# Shaping a minibinder for a GNAT family N-acetyltransferase

The target is a GNAT family N-acetyltransferase. Its binding site combines an arginine-rich loop, an acidic stretch of strand, a tryptophan-bearing loop and several helical residues.

Target sequence: MTTATTTHATPAAGAPGGPRLRGYRAGDLPLLTGSWLPGELLGLPVPGRPPLADPATVPPPASDRPGDELYVLPGTAFVRFTEVDWIHRRARLETGFAPGADAHVRALLDAALGHARGTLGLRRVYGWVTPGRPGAEDVLRAVGLAREARIPHALWLDGRPVGRQIWGMCSDD

Starting binder, 79 residues: SKEYEVKSRDRDGGTLILKLKDEDGKTYTARIDEKKKELKIKDDDTGKEEVKEITEETLDNLPLGAKDGKKVIDLSALN

Co-folded model of the target and the binder:
């Protein structure tokens, strides 16, 4: 957007007027205990799946792949970058929300994508979307993601097959 | 500014522990006490330790990045 206030009115991810991610701290463990379907951009709780591992107990990754990068909006949501590839500057993105906090999904994705580009130096971020959330595609497009693939019957949930999509972005930086 | 490769990250309670390597291959251990908002950087060869206070903003937004295919942290931005 190129309004008269392009440097003043356009929020960037991590900007003072938007939600602010911070790194995971030990006190954030309750936020991670939900049963989250791995890799979901919009967060998807699936009863019966194990909770995410506590980052405080996970050994650091060996070698040149430091592994996951985990951030939070305190009490609200987490943002996890997985399979981080520092050479090719890409990662998978997944999120999860405290109960009732999924109304913040647009703001969380804005913050996550801005953090990926601005702080982590990533060019490419992508993840899964399992249909079922009204308005999901509008949110994904609004934050700058595009659908890259549709995979019918990709999962078995609640006794029935469901499709999944891959959404992503790539910056030229 | 001086950037260090982050070789590993661990957590001991409320303390974040980073193993760092500079461009000459020297290694350091950084301990960030999240409650005290305190950074201790130890030269692993000599045992010399530098202690600094850090702000809540710095703790919330550690200056991480990517350089030459490596995860890096800018220690000069830690304050």
């Amino acid at each position: 957007m190129t309004t008269a206030t392009t440097t003043h009115a356009t929020p960037a991810a991590g900007a003072p007027g938007g939600p602010r991610l911070r790194g995971y701290r030990a006190g954030d463990l309750p936020l991670l205990t939900g049963s989250w379907l791995p890799g979901e951009l919009l967060g998807l709780p699936v009863p019966g799946r194990p909770p995410l591992a506590d980052p405080a107990t996970v050994p650091p990754p060996a070698s040149d792949r430091p592994g996951d990068e985990l951030y939070v909006l305190p009490g609200t949501a987490f943002v996890r970058f997985t399979e981080v590839d520092w050479i090719h500057r890409r990662a998978r993105l997944e999120t999860g929300f405290a109960p009732g906090a999924d109304a913040h999904v647009r703001a969380l994705l804005d913050a996550a994508l801005g953090h990926a580009r601005g702080t982590l130096g990533l060019r490419r971020v992508y993840g899964w979307v399992t249909p079922g959330r009204p308005g999901a595609e509008d949110v994904l497009r609004a934050v700058g993601l595009a659908r890259e693939a549709r995979i019918p019957h990709a999962l078995w949930l609640d006794g029935r097959p469901v499709g999944r999509q891959i959404w992503g972005m790539c910056s030229d930086d | 500014s001086k950037e260090y490769e982050v070789k590993s990250r661990d957590r001991d309670g409320g303390t974040l522990i980073l193993k760092l390597k500079d461009e000459d291959g020297k290694t350091y251990t950084a301990r960030i006490d999240e409650k005290k908002k305190e950074l201790k950087i130890k030269d692993d060869d000599t045992g010399k330790e530098e202690v600094k206070e850090i702000t809540e903003e710095t703790l919330d937004n550690l200056p991480l990045g990517a350089k030459d295919g490596k995860k890096v942290i800018d220690l000069s931005a830690l304050n």

All structures and effects on binding described here come from computation, and none has been measured. Each step mutates the template, meaning the best design so far, and is compared with it. Residues belong to the binder unless marked as the target's.

## The face toward the arginine-rich loop and its scaffold

Problem 1. What follows from the loop mutations Glu34→Asp and Gly69→Asn?

Solution. The pair is predicted to impair binding. In the template, Glu34 rests against target Arg25, while Gly69 grazes target Trp86 and Ile87. The variant cannot be placed reliably, and neither mutation can be blamed alone.

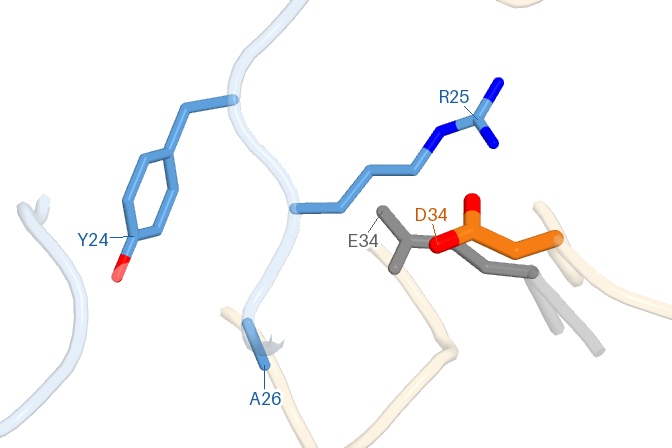
Glu34→Asp near target Tyr24, Arg25 and Ala26, with the old side chain gray, the new one orange and target residues blue. Here and below, any dashes link polar atoms that lie close in one sampled model; the text follows the consensus of the predictions, so the two can differ.

Problem 2. How do Arg11→Lys in the first strand and Leu59→Val in the helix fare?

Solution. Their predicted effect is negative. Arg11 hydrogen-bonds to the backbone of target Tyr24, and both original residues lie against target Arg25. Shorter replacements may lack the reach, though the new arrangement is uncertain.

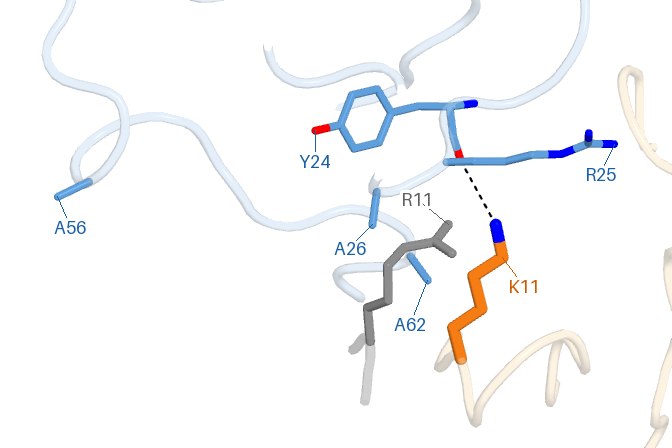
Arg11→Lys with target Tyr24, Arg25 and Ala56.

Problem 3. What does Leu18→Arg do in the second strand?

Solution. It is predicted to impair binding. Leu18 has no lasting contact with the target and the variant has no dependable placement, so contacts leave this unexplained.

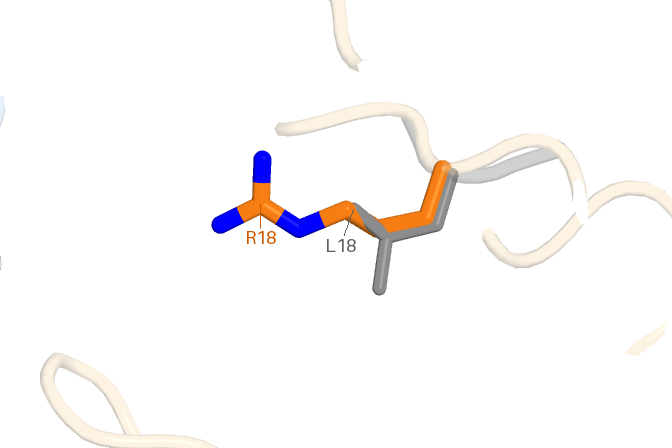
Leu18→Arg, with no target residue close enough to draw.

Problem 4. What is the effect of Arg11→Leu alone?

Solution. The predicted effect is negative. Arg11 lies along target Tyr24, Arg25 and Ala56, and leucine cannot reproduce its side-chain hydrogen bond. The new contacts are unclear, but a preference for arginine's length and guanidinium group would fit both the lysine and leucine variants.

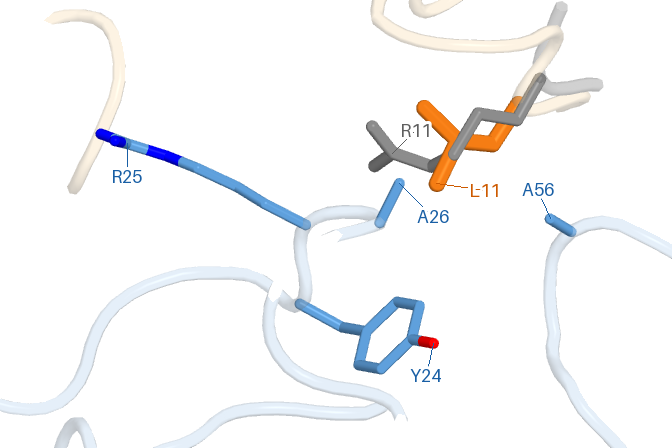
Arg11→Leu beside target Tyr24, Arg25, Ala26 and Ala56.

Problem 5. How does the helix mutation Glu56→Gln compare?

Solution. This mutation is predicted to impair binding. Glu56 forms a salt bridge with target Arg25. Glutamine is similar in size but neutral, so lost charge attraction is a likely cause, although the variant's position is uncertain.

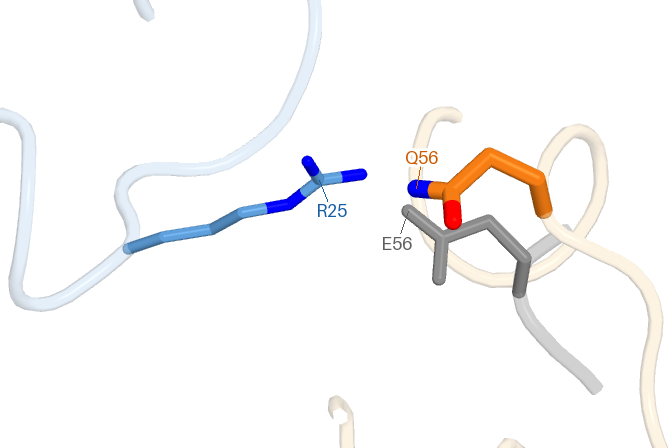
Glu56→Gln next to target Arg25.

## The binder's loops and neighboring contacts

Problem 6. What happens with Ala66→Tyr and Gly69→Phe, both loop positions?

Solution. Together they have a negative predicted effect. Ala66 sits against target Trp86, which Gly69 also brushes. Two aromatic rings may crowd this spot, but no reliable complex emerges to show it, and their effects cannot be separated.

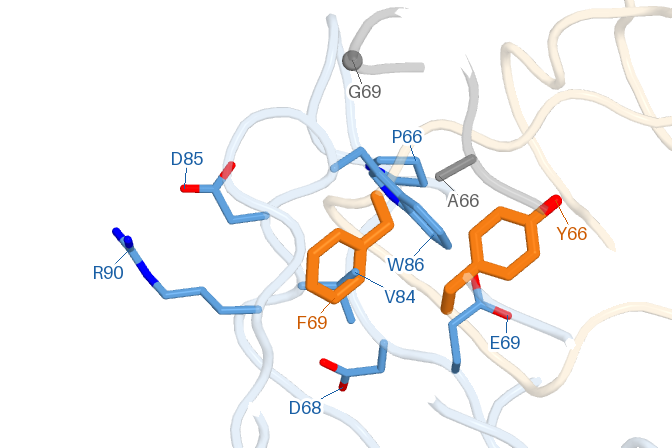
Ala66→Tyr and Gly69→Phe near target Asp68, Glu69 and Trp86.

Problem 7. What comes of pairing Glu34→Leu with Lys71→Phe in the sixth strand?

Solution. The combination is predicted to impair binding. Lys71 makes a salt bridge with target Glu69 and leans on target Trp86, while Glu34 meets target Arg25. Each mutation removes a charge that complements its neighbor, so either could be responsible. The variant's contacts are unresolved.

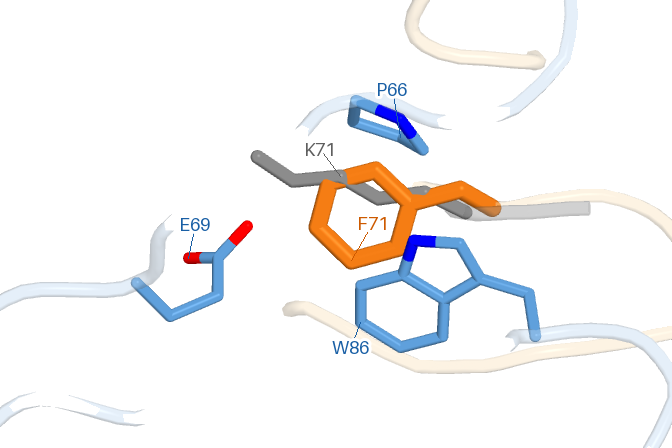
Lys71→Phe with target Pro66, Glu69 and Trp86.

Problem 8. How does the loop mutation Leu64→Tyr fare?

Solution. Predicted binding is essentially unchanged. Leucine only skims target Glu69, Tyr71, Thr119 and Leu120, and tyrosine skims the same residues apart from Glu69. The ring apparently adds no firm packing. The starting design remains the template.

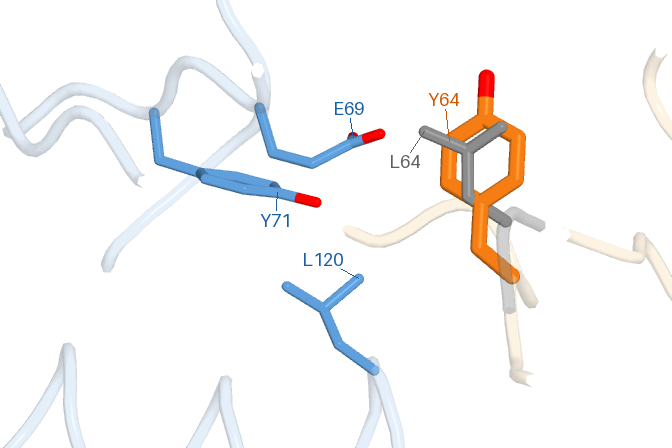
Leu64→Tyr near target Glu69, Tyr71 and Leu120.

Problem 9. What do Asp10→Val in the first strand and Glu56→Trp do together?

Solution. The predicted effect is negative. Asp10 has only glancing contact with target Pro60, whereas Glu56 pairs with target Arg25. Losing that salt bridge would agree with step 5, but the variant has no clear placement and valine may also contribute.

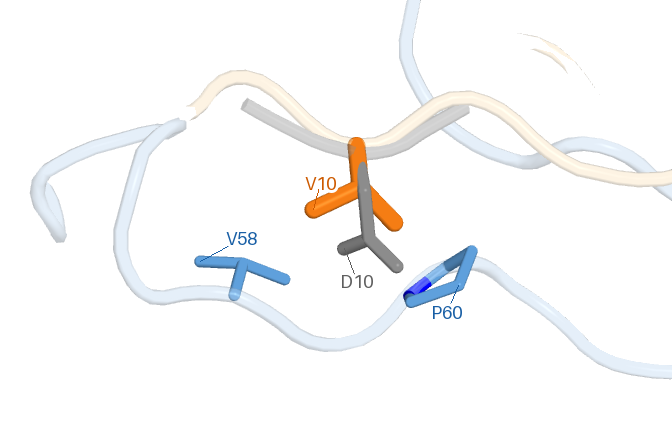
Asp10→Val beside target Val58 and Pro60.

Problem 10. What follows from Glu34→Arg?

Solution. Reversing the charge is predicted to impair binding. Glu34 lies against target Arg25, which could repel an incoming arginine, though the new geometry is uncertain. A preference for both glutamate's charge and its length would also fit the aspartate and leucine variants.

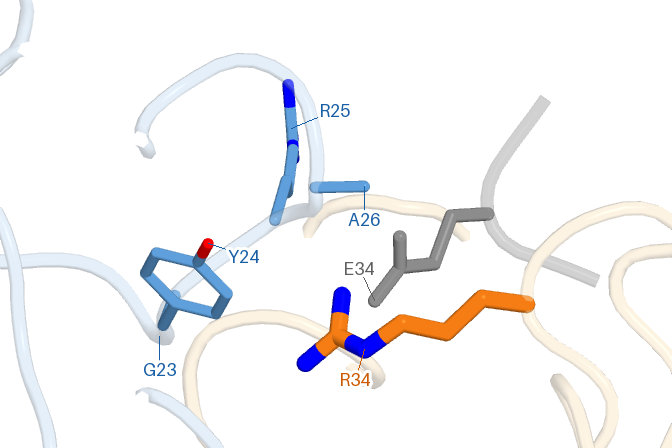
Glu34→Arg with target Gly23, Tyr24, Arg25 and Ala26.

## The helix end and the supporting strands

Problem 11. How do Leu62→Ile at the helix end and Pro63→Asp in the adjoining loop fare?

Solution. They are predicted to improve binding greatly, and this variant becomes the template. Ile62 gives up leucine's faint contact with target Thr119. Pro63 has no steady partner, and its replacement lands near the like-charged target Glu69. Neither change looks helpful locally, but the binder shifts: Arg9 now rests on target Pro60, and Leu64 settles against target Arg22 and Tyr71. Removing proline's backbone constraint may permit this fit, although neither mutation is tested alone.

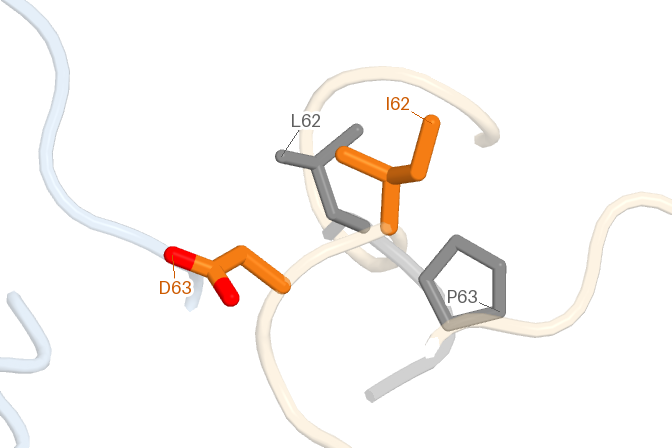
Pro63→Asp and Leu62→Ile, with no target residue in drawing range.

Problem 12. What does Glu3→Ile do in the first strand?

Solution. Its predicted effect is positive, and Ile3 joins the template. Neither side chain consistently touches the target, so contacts offer no explanation. Isoleucine's preference for strands may support the fold.

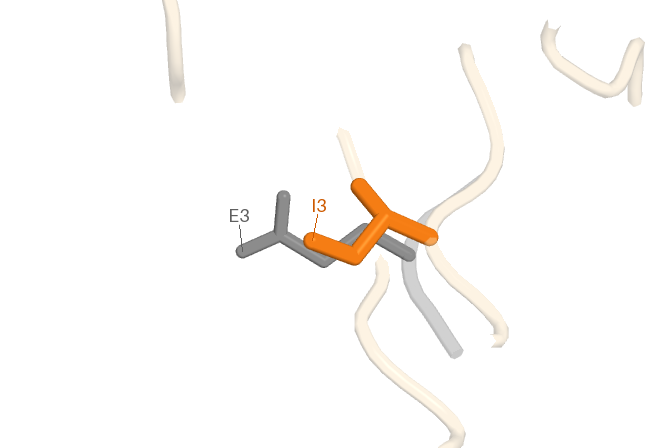
Glu3→Ile, with no target residue near enough to show.

Problem 13. What is the effect of Leu18→Arg on the current template?

Solution. Here it is predicted to improve binding, and it is carried forward. Position 18 has no steady target contact before or after, but the close approach of Asp63 to target Glu69 disappears. Indirect relief of that repulsion could explain the contrast with step 3, whose template lacks Asp63.

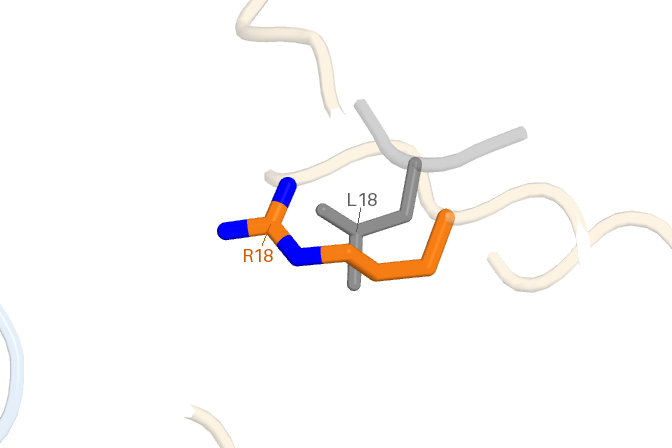
Leu18→Arg, with no target residue close enough to appear.

## Contacts with the acidic strand and the arginine-rich loop

Problem 14. What happens with Arg9→Lys in the first strand plus Lys71→Arg?

Solution. The predicted effect is strongly negative. Arg9 hydrogen-bonds to the backbone of target Asp68, and both original residues form salt bridges with target Glu69. Both charges are preserved, yet the variant finds no reliable placement. This suggests that side-chain shape matters at one or both positions.

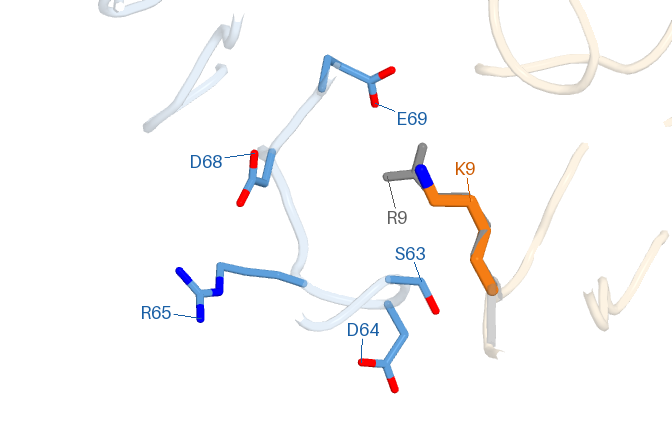
Arg9→Lys near target Arg65, Asp68 and Glu69.

Problem 15. How does Asp60→Leu in the helix compare?

Solution. It is predicted to impair binding severely. Leucine keeps the packing against target Arg22 and the backbone hydrogen bond with target Gly23, but the salt bridges from Asp60 and Glu56 to target Arg25 both vanish. Glu34 gains a salt bridge to that arginine, the Leu59 backbone hydrogen-bonds to it, and Glu57 pairs with target Arg20. These additions apparently cannot replace the helix's two acidic contacts with target Arg25.

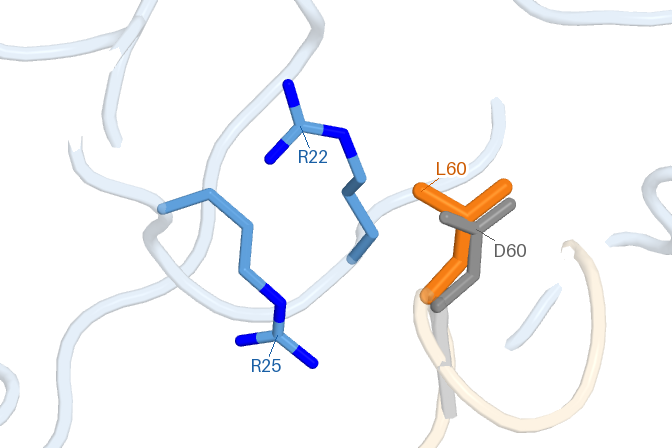
Asp60→Leu beside target Arg22 and Arg25.

Problem 16. What follows from Leu59→Gln?

Solution. A large negative effect is predicted. Leu59 presses against target Arg25, whose hydrocarbon stem can offer a nonpolar surface. Glutamine's contacts are unresolved, but a need for a sufficiently long hydrophobic side chain would fit both this result and the valine variant.

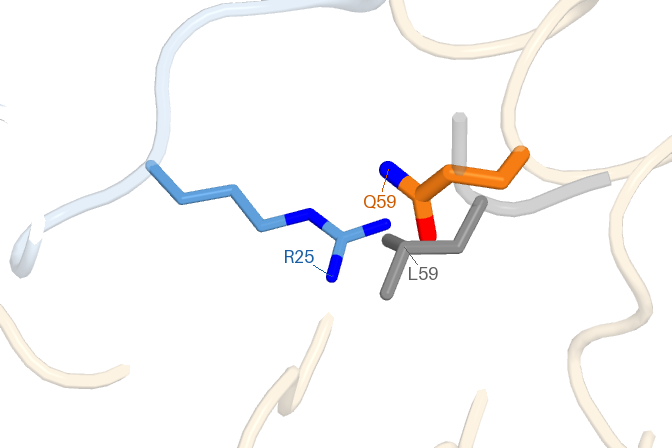
Leu59→Gln next to target Arg25.

Problem 17. What do Asp63→Glu and Lys71→Gln do together?

Solution. They are predicted to impair binding sharply. Asp63 lightly touches target Gly23, Glu69 and Tyr71, while Lys71 pairs with target Glu69 and rests on target Trp86. Glutamine cannot keep the salt bridge, and a longer acid might renew the repulsion. Without a dependable complex, both explanations stay open.

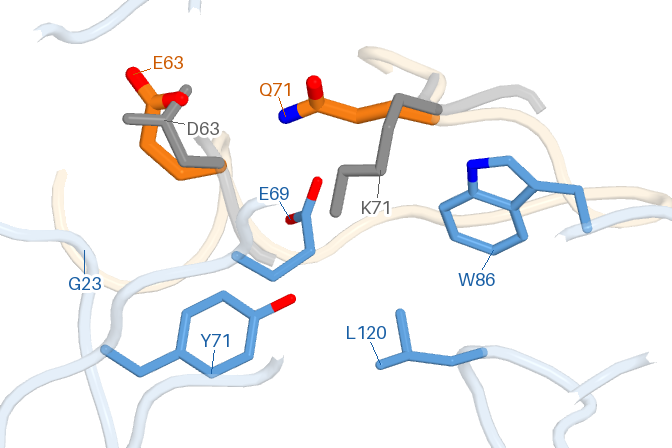
Lys71→Gln and Asp63→Glu with target Gly23, Glu69, Tyr71 and Trp86.

## The whole interface

The best design comes from step 13 and carries Glu3→Ile, Leu18→Arg, Leu62→Ile and Pro63→Asp. Its interface is modelled with confidence, and its predicted binding is far better than that of the starting design.

Final sequence: SKIYEVKSRDRDGGTLIRKLKDEDGKTYTARIDEKKKELKIKDDDTGKEEVKEITEETLDNIDLGAKDGKKVIDLSALN

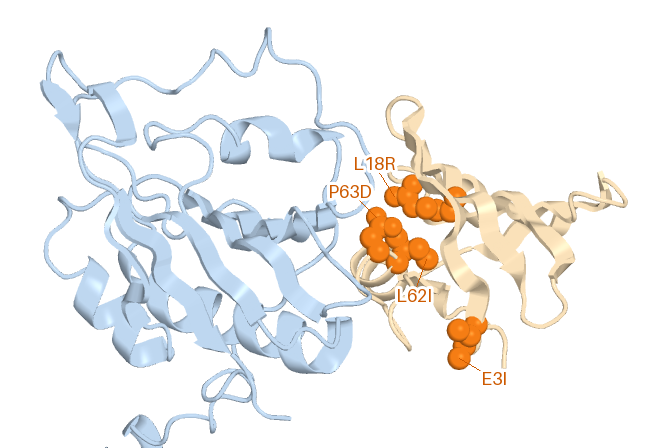
The final complex, with the target pale blue, the binder pale orange and side chains that differ from the start as orange spheres.

The predictions favor surrounding target Arg25 with both charge and packing: acidic Glu56 and Asp60 for salt bridges, hydrophobic Leu59 against its side, and Glu34 alongside. Nearby, a long arginine at position 11 rests on target Tyr24. Target Glu69 pairs with basic Arg9 and Lys71, although these positions are varied only in combinations.

In the binder's loop, Leu64 lies against target Arg22, Tyr71 and His115 and makes a backbone hydrogen bond to that histidine, while small Ala66 meets target Thr119 and Leu120. The retained mutations appear to support this interface indirectly.

The predictions disfavor neutralizing or reversing the acids around target Arg25, making position 59 polar and replacing Arg11. Paired mutations also argue, less specifically, against bulky rings at positions 66 and 69 and against treating lysine and arginine as interchangeable beside target Glu69.